# Side-chain replacements in a minibinder against mitochondrial thioredoxin

The target is an amniote mitochondrial thioredoxin, a small redox protein.

Target sequence: MAQRLLLRRFLTSVISRKPPQGVWASLTSTSLQTPPYNAGGLTGTPSPARTFHTTRVCSTTFNVQDGPDFQDRVVNSETPVVVDFHAQWCGPCKILGPRLEKMVAKQHGKVVMAKVDIDDHTDLAIEYEVSAVPTVLAIKNGDVVDKFVGIKDEDQLEAFLKKLIG

Starting binder, a helical chain of 87 residues: SVELLEEMFEVLLAAFDLLRRGADPERVIRAVMREARRELGPGEYRGFKRQLREARRRMPPGDPAHQLMLRLLVRARRWIRRARAAQ

A model of the two together, with the target as the first chain:
């Protein structure tokens, strides 16, 4: 069924009272996702790197690009993955993210960190029932095996990672 | 109906995006509630209001409206799943 009636009426009621210029046109195209993931995923089909050439093999942290990227690099990962759900409007996320990244780097590739911006990937947040940020999931063999919400200090993160790695 | 609940879910997604783009949180939430009141039956509307109240009650102090909408989206998805199961 077309969902246009309720959505149109909602948008009209919010925008018509005091619309910022341009918001209306933007919302009618693809308001629920950021533009563009490169075609071909990360399979080595060359797409020009966005701003610089990263060495993927050396990185223990990456930003999820889309659903297939999450499936390949998180769900199907042979290495345990910590998934950091975050957002730009989330102050504590800005403390937790770098801290977790540092602790993951100390594990010498025994765990990797996937960063999910929920503003870009709201569907993933909803699918994994992430109702607050920051939320960190531990995924091993495609299964969520542990989770926490909110900020943690380094000792708590070390314990979390040690439990995940074994 | 399930279809109507799914349409309301799309409204919640649009509301979340508007908040990300800087729309006034109170105006966005008020518009969401107005659509819910207009389109949902009395029982469905009461359920929707309960979800909003629960989401607000669980918010840490100082959380932005984005956090409230995220909680609502997750709870609404659960509600739709239960409604589908009950047919």
């Amino acid at each position: 069924m077309a969902q246009r009636l309720l959505l149109r009426r909602f948008l009209t009621s919010v925008i018509s009272r005091k619309p910022p210029q341009g918001v209306w046109a933007s919302l009618t195209s693809t308001s629920l996702q950021t533009p563009p993931y490169n075609a071909g995923g990360l399979t080595g089909t060359p797409s020009p790197a966005r701003t610089f050439h990263t060495t993927r093999v050396c990185s223990t942290t990456f930003n999820v690009q889309d659903g297939p990227d999450f499936q390949d690099r998180v769900v199907n990962s042979e290495t345990p993955v910590v998934v950091d759900f975050h957002a730009q409007w989330c102050g504590p996320c800005k403390i937790l993210g770098p801290r977790l990244e540092k602790m993951v780097a100390k594990q010498h590739g025994k765990v990797v960190m996937a960063k999910v911006d929920i503003d870009d990937h709201t569907d993933l947040a909803i699918e994994y029932e992430v109702s607050a940020v920051p939320t960190v999931l531990a995924i091993k063999n495609g299964d969520v095996v542990d989770k926490f919400v909110g900020i943690k200090d380094e000792d708590q993160l070390e314990a979390f990672l040690k439990k995940l790695i074994g | 109906s399930v279809e109507l609940l799914e349409e309301m879910f799309e409204v919640l997604l649009a509301a979340f995006d508007l908040l990300r783009r800087g729309a006034d949180p109170e105006r966005v939430i008020r518009a969401v509630m107005r659509e819910a009141r207009r389109e949902l039956g009395p029982g469905e509307y009461r359920g929707f209001k309960r979800q909003l109240r629960e989401a607000r009650r669980r918010m840490p102090p100082g959380d932005p409206a984005h956090q409230l909408m995220l909680r609502l989206l997750v709870r609404a998805r659960r509600w739709i799943r239960r409604a589908r199961a009950a047919q």

The target's site has two parts: an N-terminal helix bearing Leu6, Arg9, Phe10 and Val14, and a surface formed by Trp89 and the stretch from Ile118 to Val133. All structures and outcomes here are computed, and none rests on measurement. Each design is made from, and compared with, the current lead, initially the starting binder. Replaced residues are always the binder's.

1. Replacing leucine 70 with methionine and arginine 78 with histidine is predicted to be strongly deleterious. In the lead's fourth helix, Leu70 packs against target Ile118, Ser131 and Ala132, and Arg78 forms a salt bridge with target Glu129. The design has no reliable pose, and either replacement could be responsible.

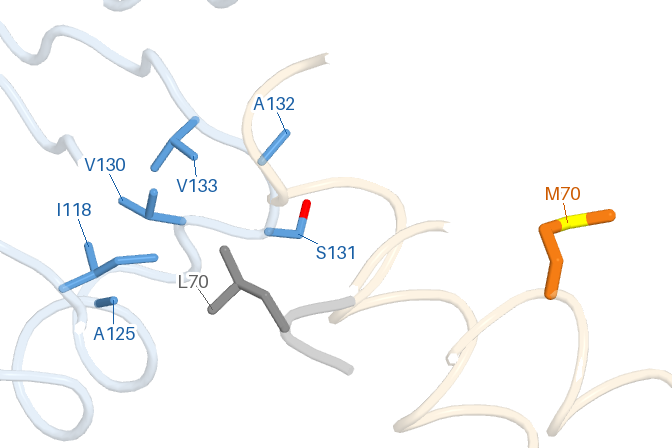
Leucine 70 to methionine, overlaid on the earlier pose near target Ile118, Ser131 and Ala132, with the old side chain gray, the new one orange and target residues blue. Dashes in these pictures mark polar contacts in a single prediction; a bond that most other predictions lack is treated as absent in the text.

2. Leucine 70 to tyrosine, alone, is predicted to be highly deleterious. The binder can no longer be placed with confidence. The space between target Ile118 and Ala132 probably accommodates a branched aliphatic group better than a large ring with a hydroxyl.

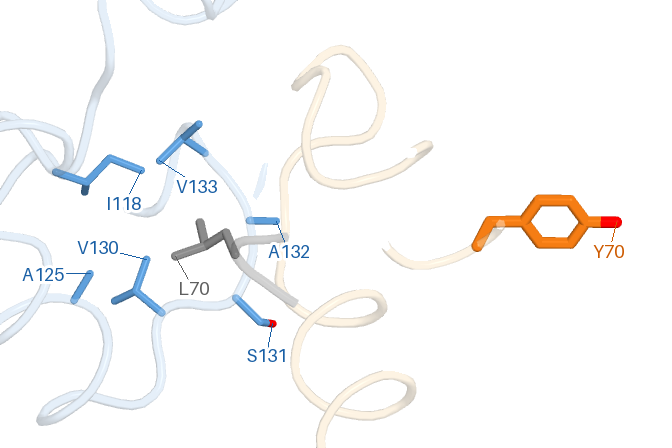
Leucine 70 to tyrosine, overlaid on the earlier pose near target Ile118, Ser131 and Ala132.

3. Methionine 8 to phenylalanine, with lysine 49 to alanine, is predicted to be neutral. In the binder's first helix, Met8 rests on target Leu6, which the phenylalanine only grazes. Position 49, in the third helix, has no lasting target contact in either form. Neither appears critical, and the lead stands.

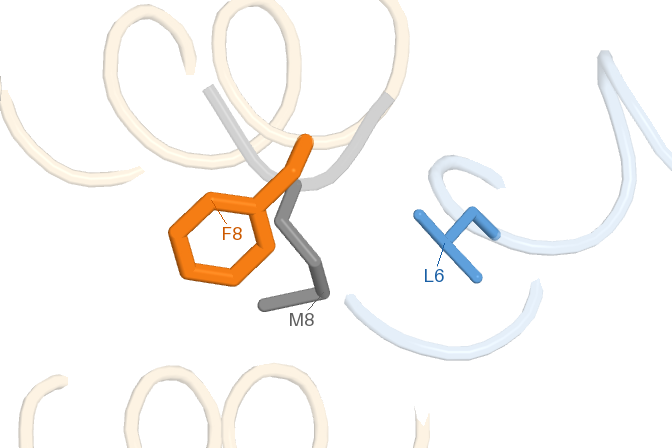
Methionine 8 to phenylalanine, beside target Leu6.

4. Leucine 70 to alanine and arginine 78 to lysine are together predicted to be strongly deleterious, leaving no dependable pose. Lysine retains the charge that pairs with target Glu129, while alanine removes most of the side chain lying against target Ile118. Given design 2, position 70 is the likelier cause, though it is not isolated here.

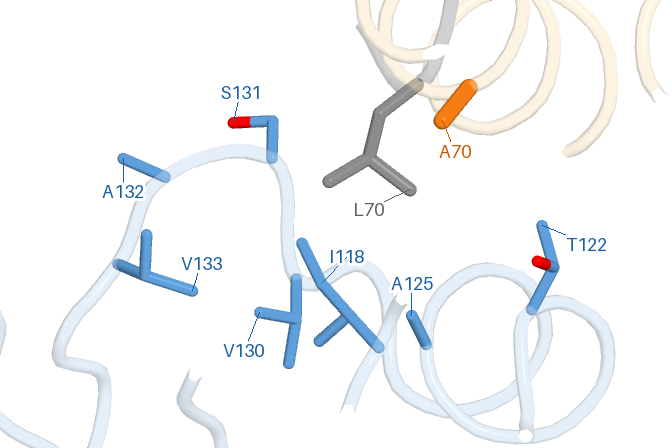
Leucine 70 to alanine, among target Ile118, Thr122, Ser131 and Ala132.

5. Valine 74 to glutamate is predicted to be severely deleterious. Binder Val74, one turn beyond Leu70, packs against target Glu129 and Ser131, and the design's pose is uncertain. A carboxylate here would be partly buried beside another negative charge, a plausible source of the penalty.

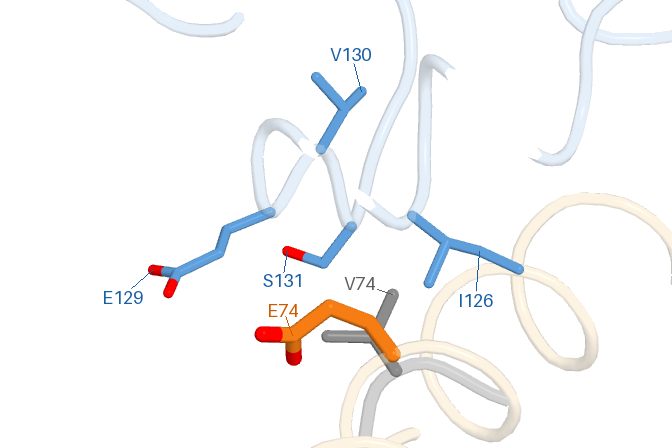
Valine 74 to glutamate, near target Ile126, Glu129 and Ser131.

6. The pairing of phenylalanine 16 to leucine with arginine 20 to histidine is predicted to be deleterious. In the lead's first helix, Phe16 lies against target Trp89 and Thr122, and Arg20 against target Asp119. No trustworthy pose remains. Reduced packing, loss of positive charge near the aspartate, or both may contribute.

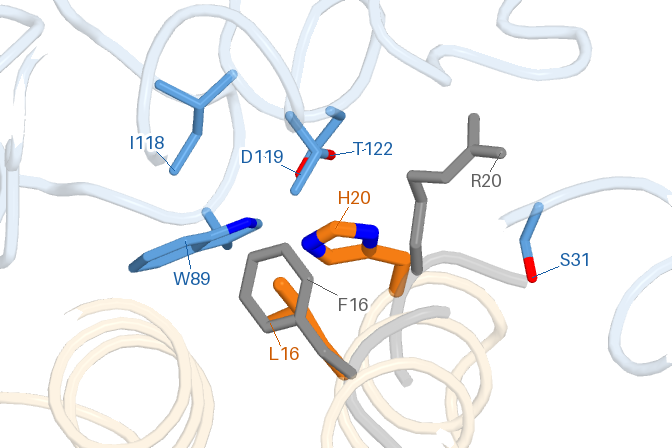
Phenylalanine 16 to leucine and arginine 20 to histidine, near target Trp89, Asp119 and Thr122.

7. Valine 11 to proline, with valine 28 to alanine, is predicted to be strongly deleterious and yields no settled pose. Binder Val11 packs on target Leu6 and Phe10, while binder Val28, in the second helix, just reaches target Phe10 and Val14. Proline may distort the first helix, although the smaller residue at 28 could also matter.

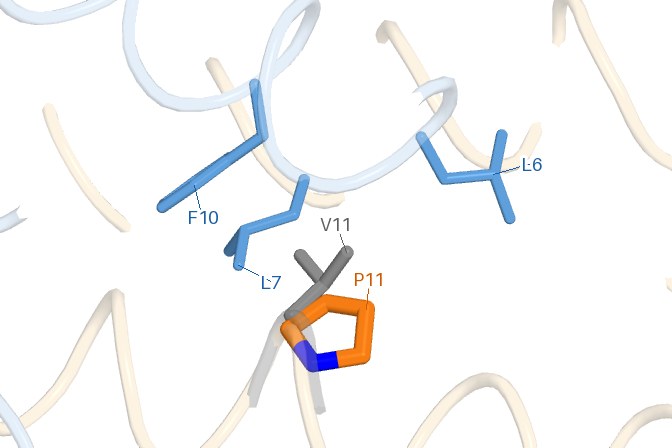
Valine 11 to proline, overlaid on the earlier pose beside target Leu6, Leu7 and Phe10.

8. Glutamate 10 to lysine is predicted to be neutral. The glutamate only brushes target Leu7, and the lysine similarly brushes target Gln3 and Leu7. Elsewhere, binder Asp17 loses contact with target Leu27. Tolerance of reversed charge suggests a peripheral position, and the lead is unchanged.

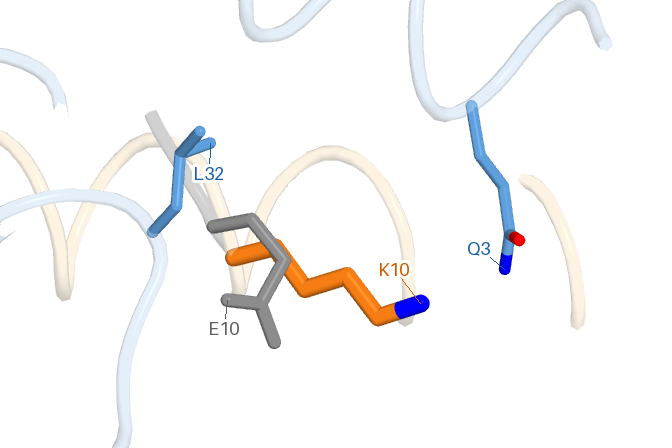
Glutamate 10 to lysine, with target Gln3 and Leu32.

9. Leucine 18 to alanine is predicted to be beneficial. In the first helix, Leu18 packs on target Phe10, Val14 and Leu27, whereas alanine hardly reaches Val14. The pose shifts, and binder Glu7, Asp17 and Arg21 lose contacts with target Leu6, Leu27 and Ser26, respectively. Lost contacts do not explain a gain, but a smaller side chain may let the target helix seat better. This design becomes the current lead.

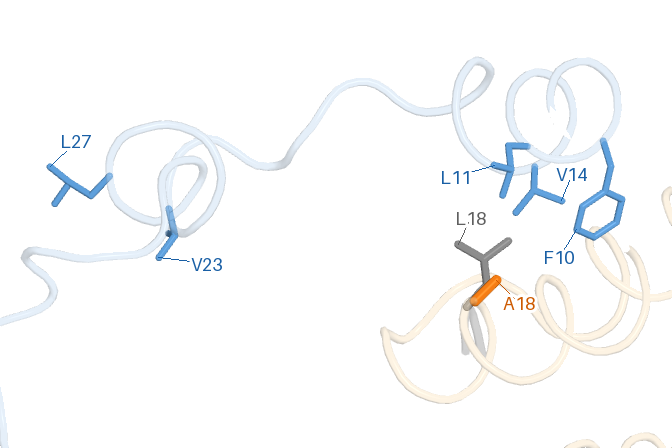
Leucine 18 to alanine, near target Phe10, Val14 and Leu27.

10. Phenylalanine 16 to lysine, with histidine 66 to proline, is predicted to be beneficial. Binder Lys16 gives up packing on target Trp89, stays against target Thr122 and forms a salt bridge with target Asp119. Pro66, early in the fourth helix where proline is often tolerated, rests on target Trp89 as histidine does. In the shifted pose, binder Arg20 pairs with target Asp120 and binder Leu70 leaves target Ile118. Charge complementarity may explain the gain, but neither replacement is isolated. Both are carried forward.

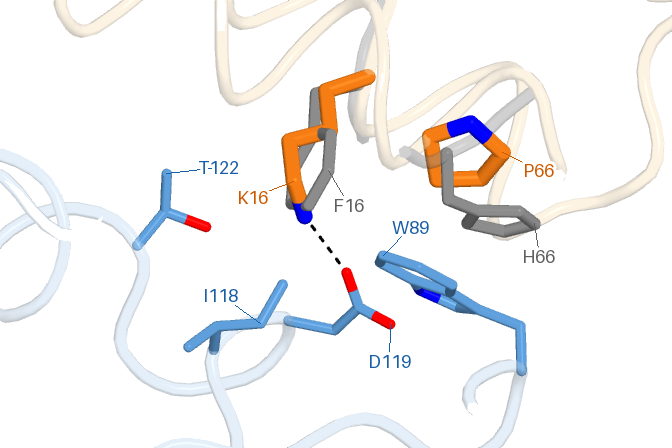
Phenylalanine 16 to lysine and histidine 66 to proline, near target Trp89, Asp119 and Thr122.

11. Alanine 15 to asparagine and alanine 18 to serine are jointly predicted to be highly deleterious, with no credible pose. In the lead, Ala15 sits against target Phe10 and Ala18 skims target Val14. Polar groups facing these hydrophobic residues probably shed water without finding hydrogen-bond partners.

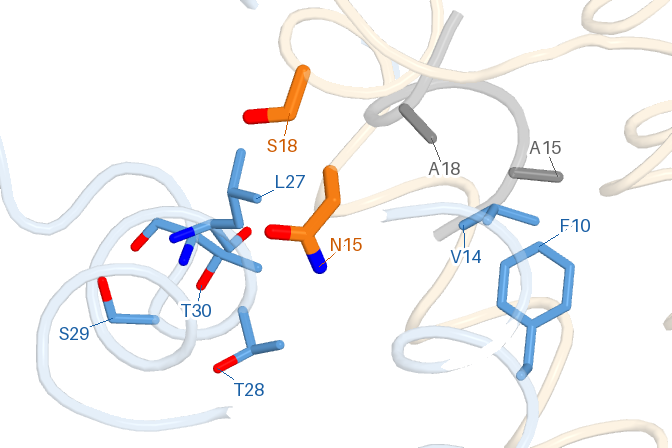
Alanine 15 to asparagine and alanine 18 to serine, overlaid on the earlier pose near target Phe10 and Val14.

12. Valine 28 to phenylalanine is predicted to be strongly deleterious. The valine now packs on target Val14, but the ring makes only glancing contact with target Phe10. The pose moves, and binder Ala14 and Ala15 both lose Phe10. The added bulk appears to push the target helix out of place.

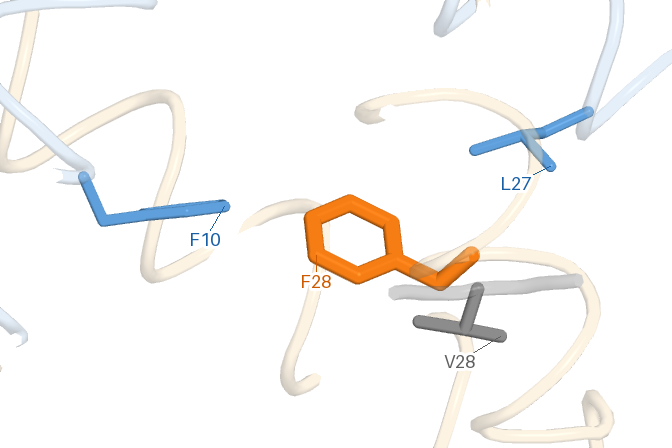
Valine 28 to phenylalanine, with the old binder overlaid on the new pose, near target Phe10 and Leu27.

13. Glutamate 10 to arginine is predicted to be neutral and is not retained. Glutamate's marginal contact with target Leu7 becomes equally marginal contact with target Gln3 and Leu7, consistent with the lysine in design 8.

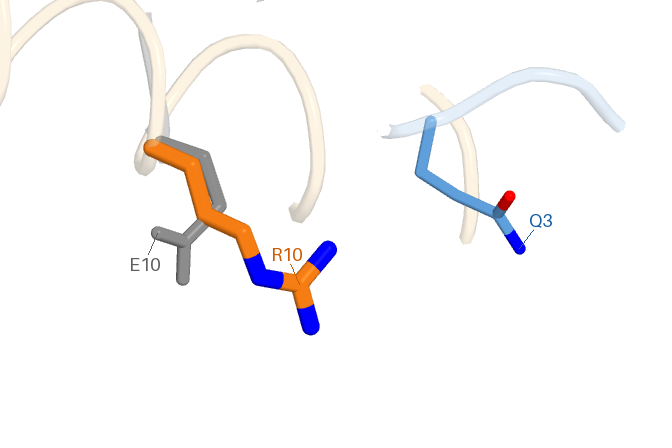
Glutamate 10 to arginine, beside target Gln3.

14. The combination of alanine 15 to isoleucine and arginine 71 to lysine is predicted to be severely deleterious. The binder adopts a different pose, in which position 15 loses target Phe10 and finds no stable partner. Lys71, in the fourth helix, still packs on target Ser131 as arginine does. Crowding at position 15 is the more likely explanation, though it is not tested separately.

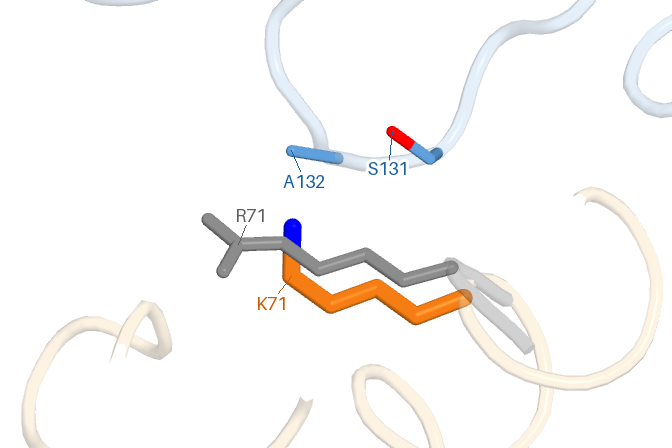
Arginine 71 to lysine, beside target Ser131 and Ala132.

15. Glutamate 10 to arginine, with proline 60 to leucine, is predicted to be beneficial. Position 10 still only grazes target Leu7, and loop position 60 has no persistent target contact before or after. Elsewhere, binder Leu13 gains packing on target Thr122, and binder Arg20 exchanges a hydrogen bond to the backbone of target Asp119 for a salt bridge with that residue. Since Arg10 alone is neutral, Leu60 or the combination presumably acts indirectly, in a way the contacts leave unexplained. Both replacements enter the lead.

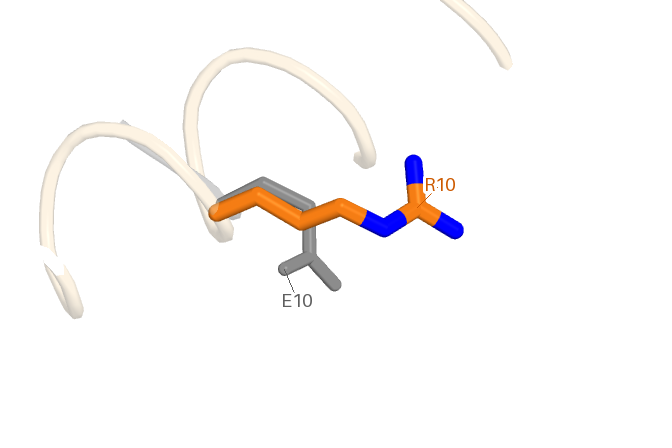
Glutamate 10 to arginine, with no target residue close enough to be drawn.

16. Alanine 14 to isoleucine, with lysine 16 to leucine, is predicted to be deleterious. Position 14 trades target Phe10 for Leu11, Trp24 and Leu27, and binder Val28 loses target Val14. Leucine cannot make lysine's salt bridge to target Asp119 or its hydrogen bond to target Thr122, and scarcely meets the threonine. The new hydrophobic contacts apparently fail to offset these losses.

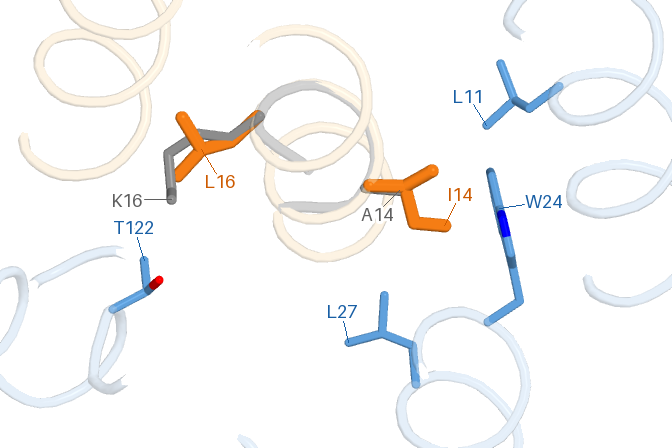
Alanine 14 to isoleucine and lysine 16 to leucine, with the old binder overlaid on the new pose, near target Leu11, Trp24, Leu27 and Thr122.

17. Alanine 31 to arginine is predicted to be strongly deleterious. In the second helix, the alanine packs on target Phe10. Arginine keeps this contact, reaches target Ser13 and Val14, and hydrogen-bonds to the serine. However, binder Glu35 and Arg20 lose their salt bridges with target Arg9 and Asp119, and binder Leu13 leaves target Thr122. A long, charged side chain here seems to disturb both parts of the site.

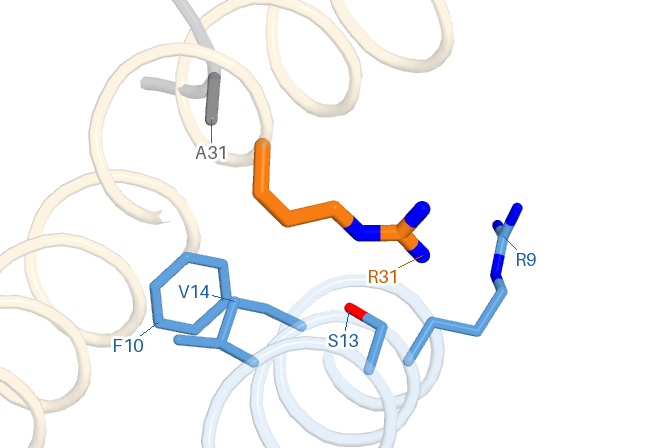
Alanine 31 to arginine, among target Arg9, Phe10, Ser13 and Val14.

18. Valine 11 to isoleucine and lysine 16 to phenylalanine are together predicted to be deleterious. Binder Ile11 keeps target Phe10 but loses Leu6. Binder Phe16 packs on target Trp89 and Thr122, without lysine's salt bridge or hydrogen bond. Binder Glu35 and Glu39 also lose their salt bridges with target Arg9, and binder Leu13 loses target Thr122. Either replacement may contribute.

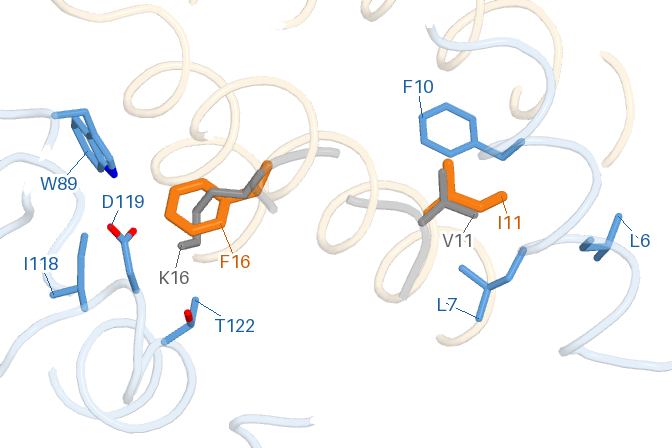
Valine 11 to isoleucine and lysine 16 to phenylalanine, near target Leu6, Phe10, Trp89, Asp119 and Thr122.

The best overall is design 15, with a confidently modelled interface and a large predicted improvement over the start. It carries glutamate 10 to arginine, phenylalanine 16 to lysine, leucine 18 to alanine, proline 60 to leucine and histidine 66 to proline.

Final sequence: SVELLEEMFRVLLAAKDALRRGADPERVIRAVMREARRELGPGEYRGFKRQLREARRRMLPGDPAPQLMLRLLVRARRWIRRARAAQ

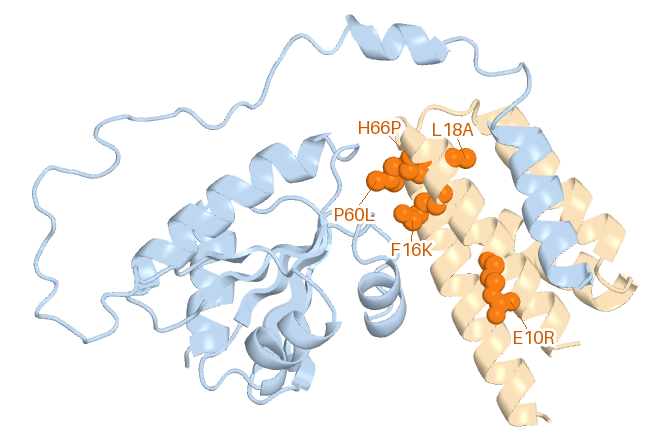
The final complex, with the target pale blue, the binder pale orange and side chains that differ from the start as orange spheres.

Against the target's Leu6, Phe10 and Val14, the predictions favor compact nonpolar binder residues: alanine at 14, 15, 18 and 31, and valine at 11 and 28. Binder Glu35 and Glu39 complement target Arg9. At the target's Asp119 and Asp120, they favor positive charge from binder Lys16 and Arg20, although these positions change only alongside others. On the fourth helix, they favor Leu70 against target Ile118 and Ala132, and uncharged Val74 beside target Glu129, which pairs with binder Arg78. Binder Pro66 and the untested Gln67 cover target Trp89.

The predictions argue against bulky or polar groups around target Phe10, even when these add contacts, and against proline within the first helix, an aromatic ring at binder position 70 or an acid at 74.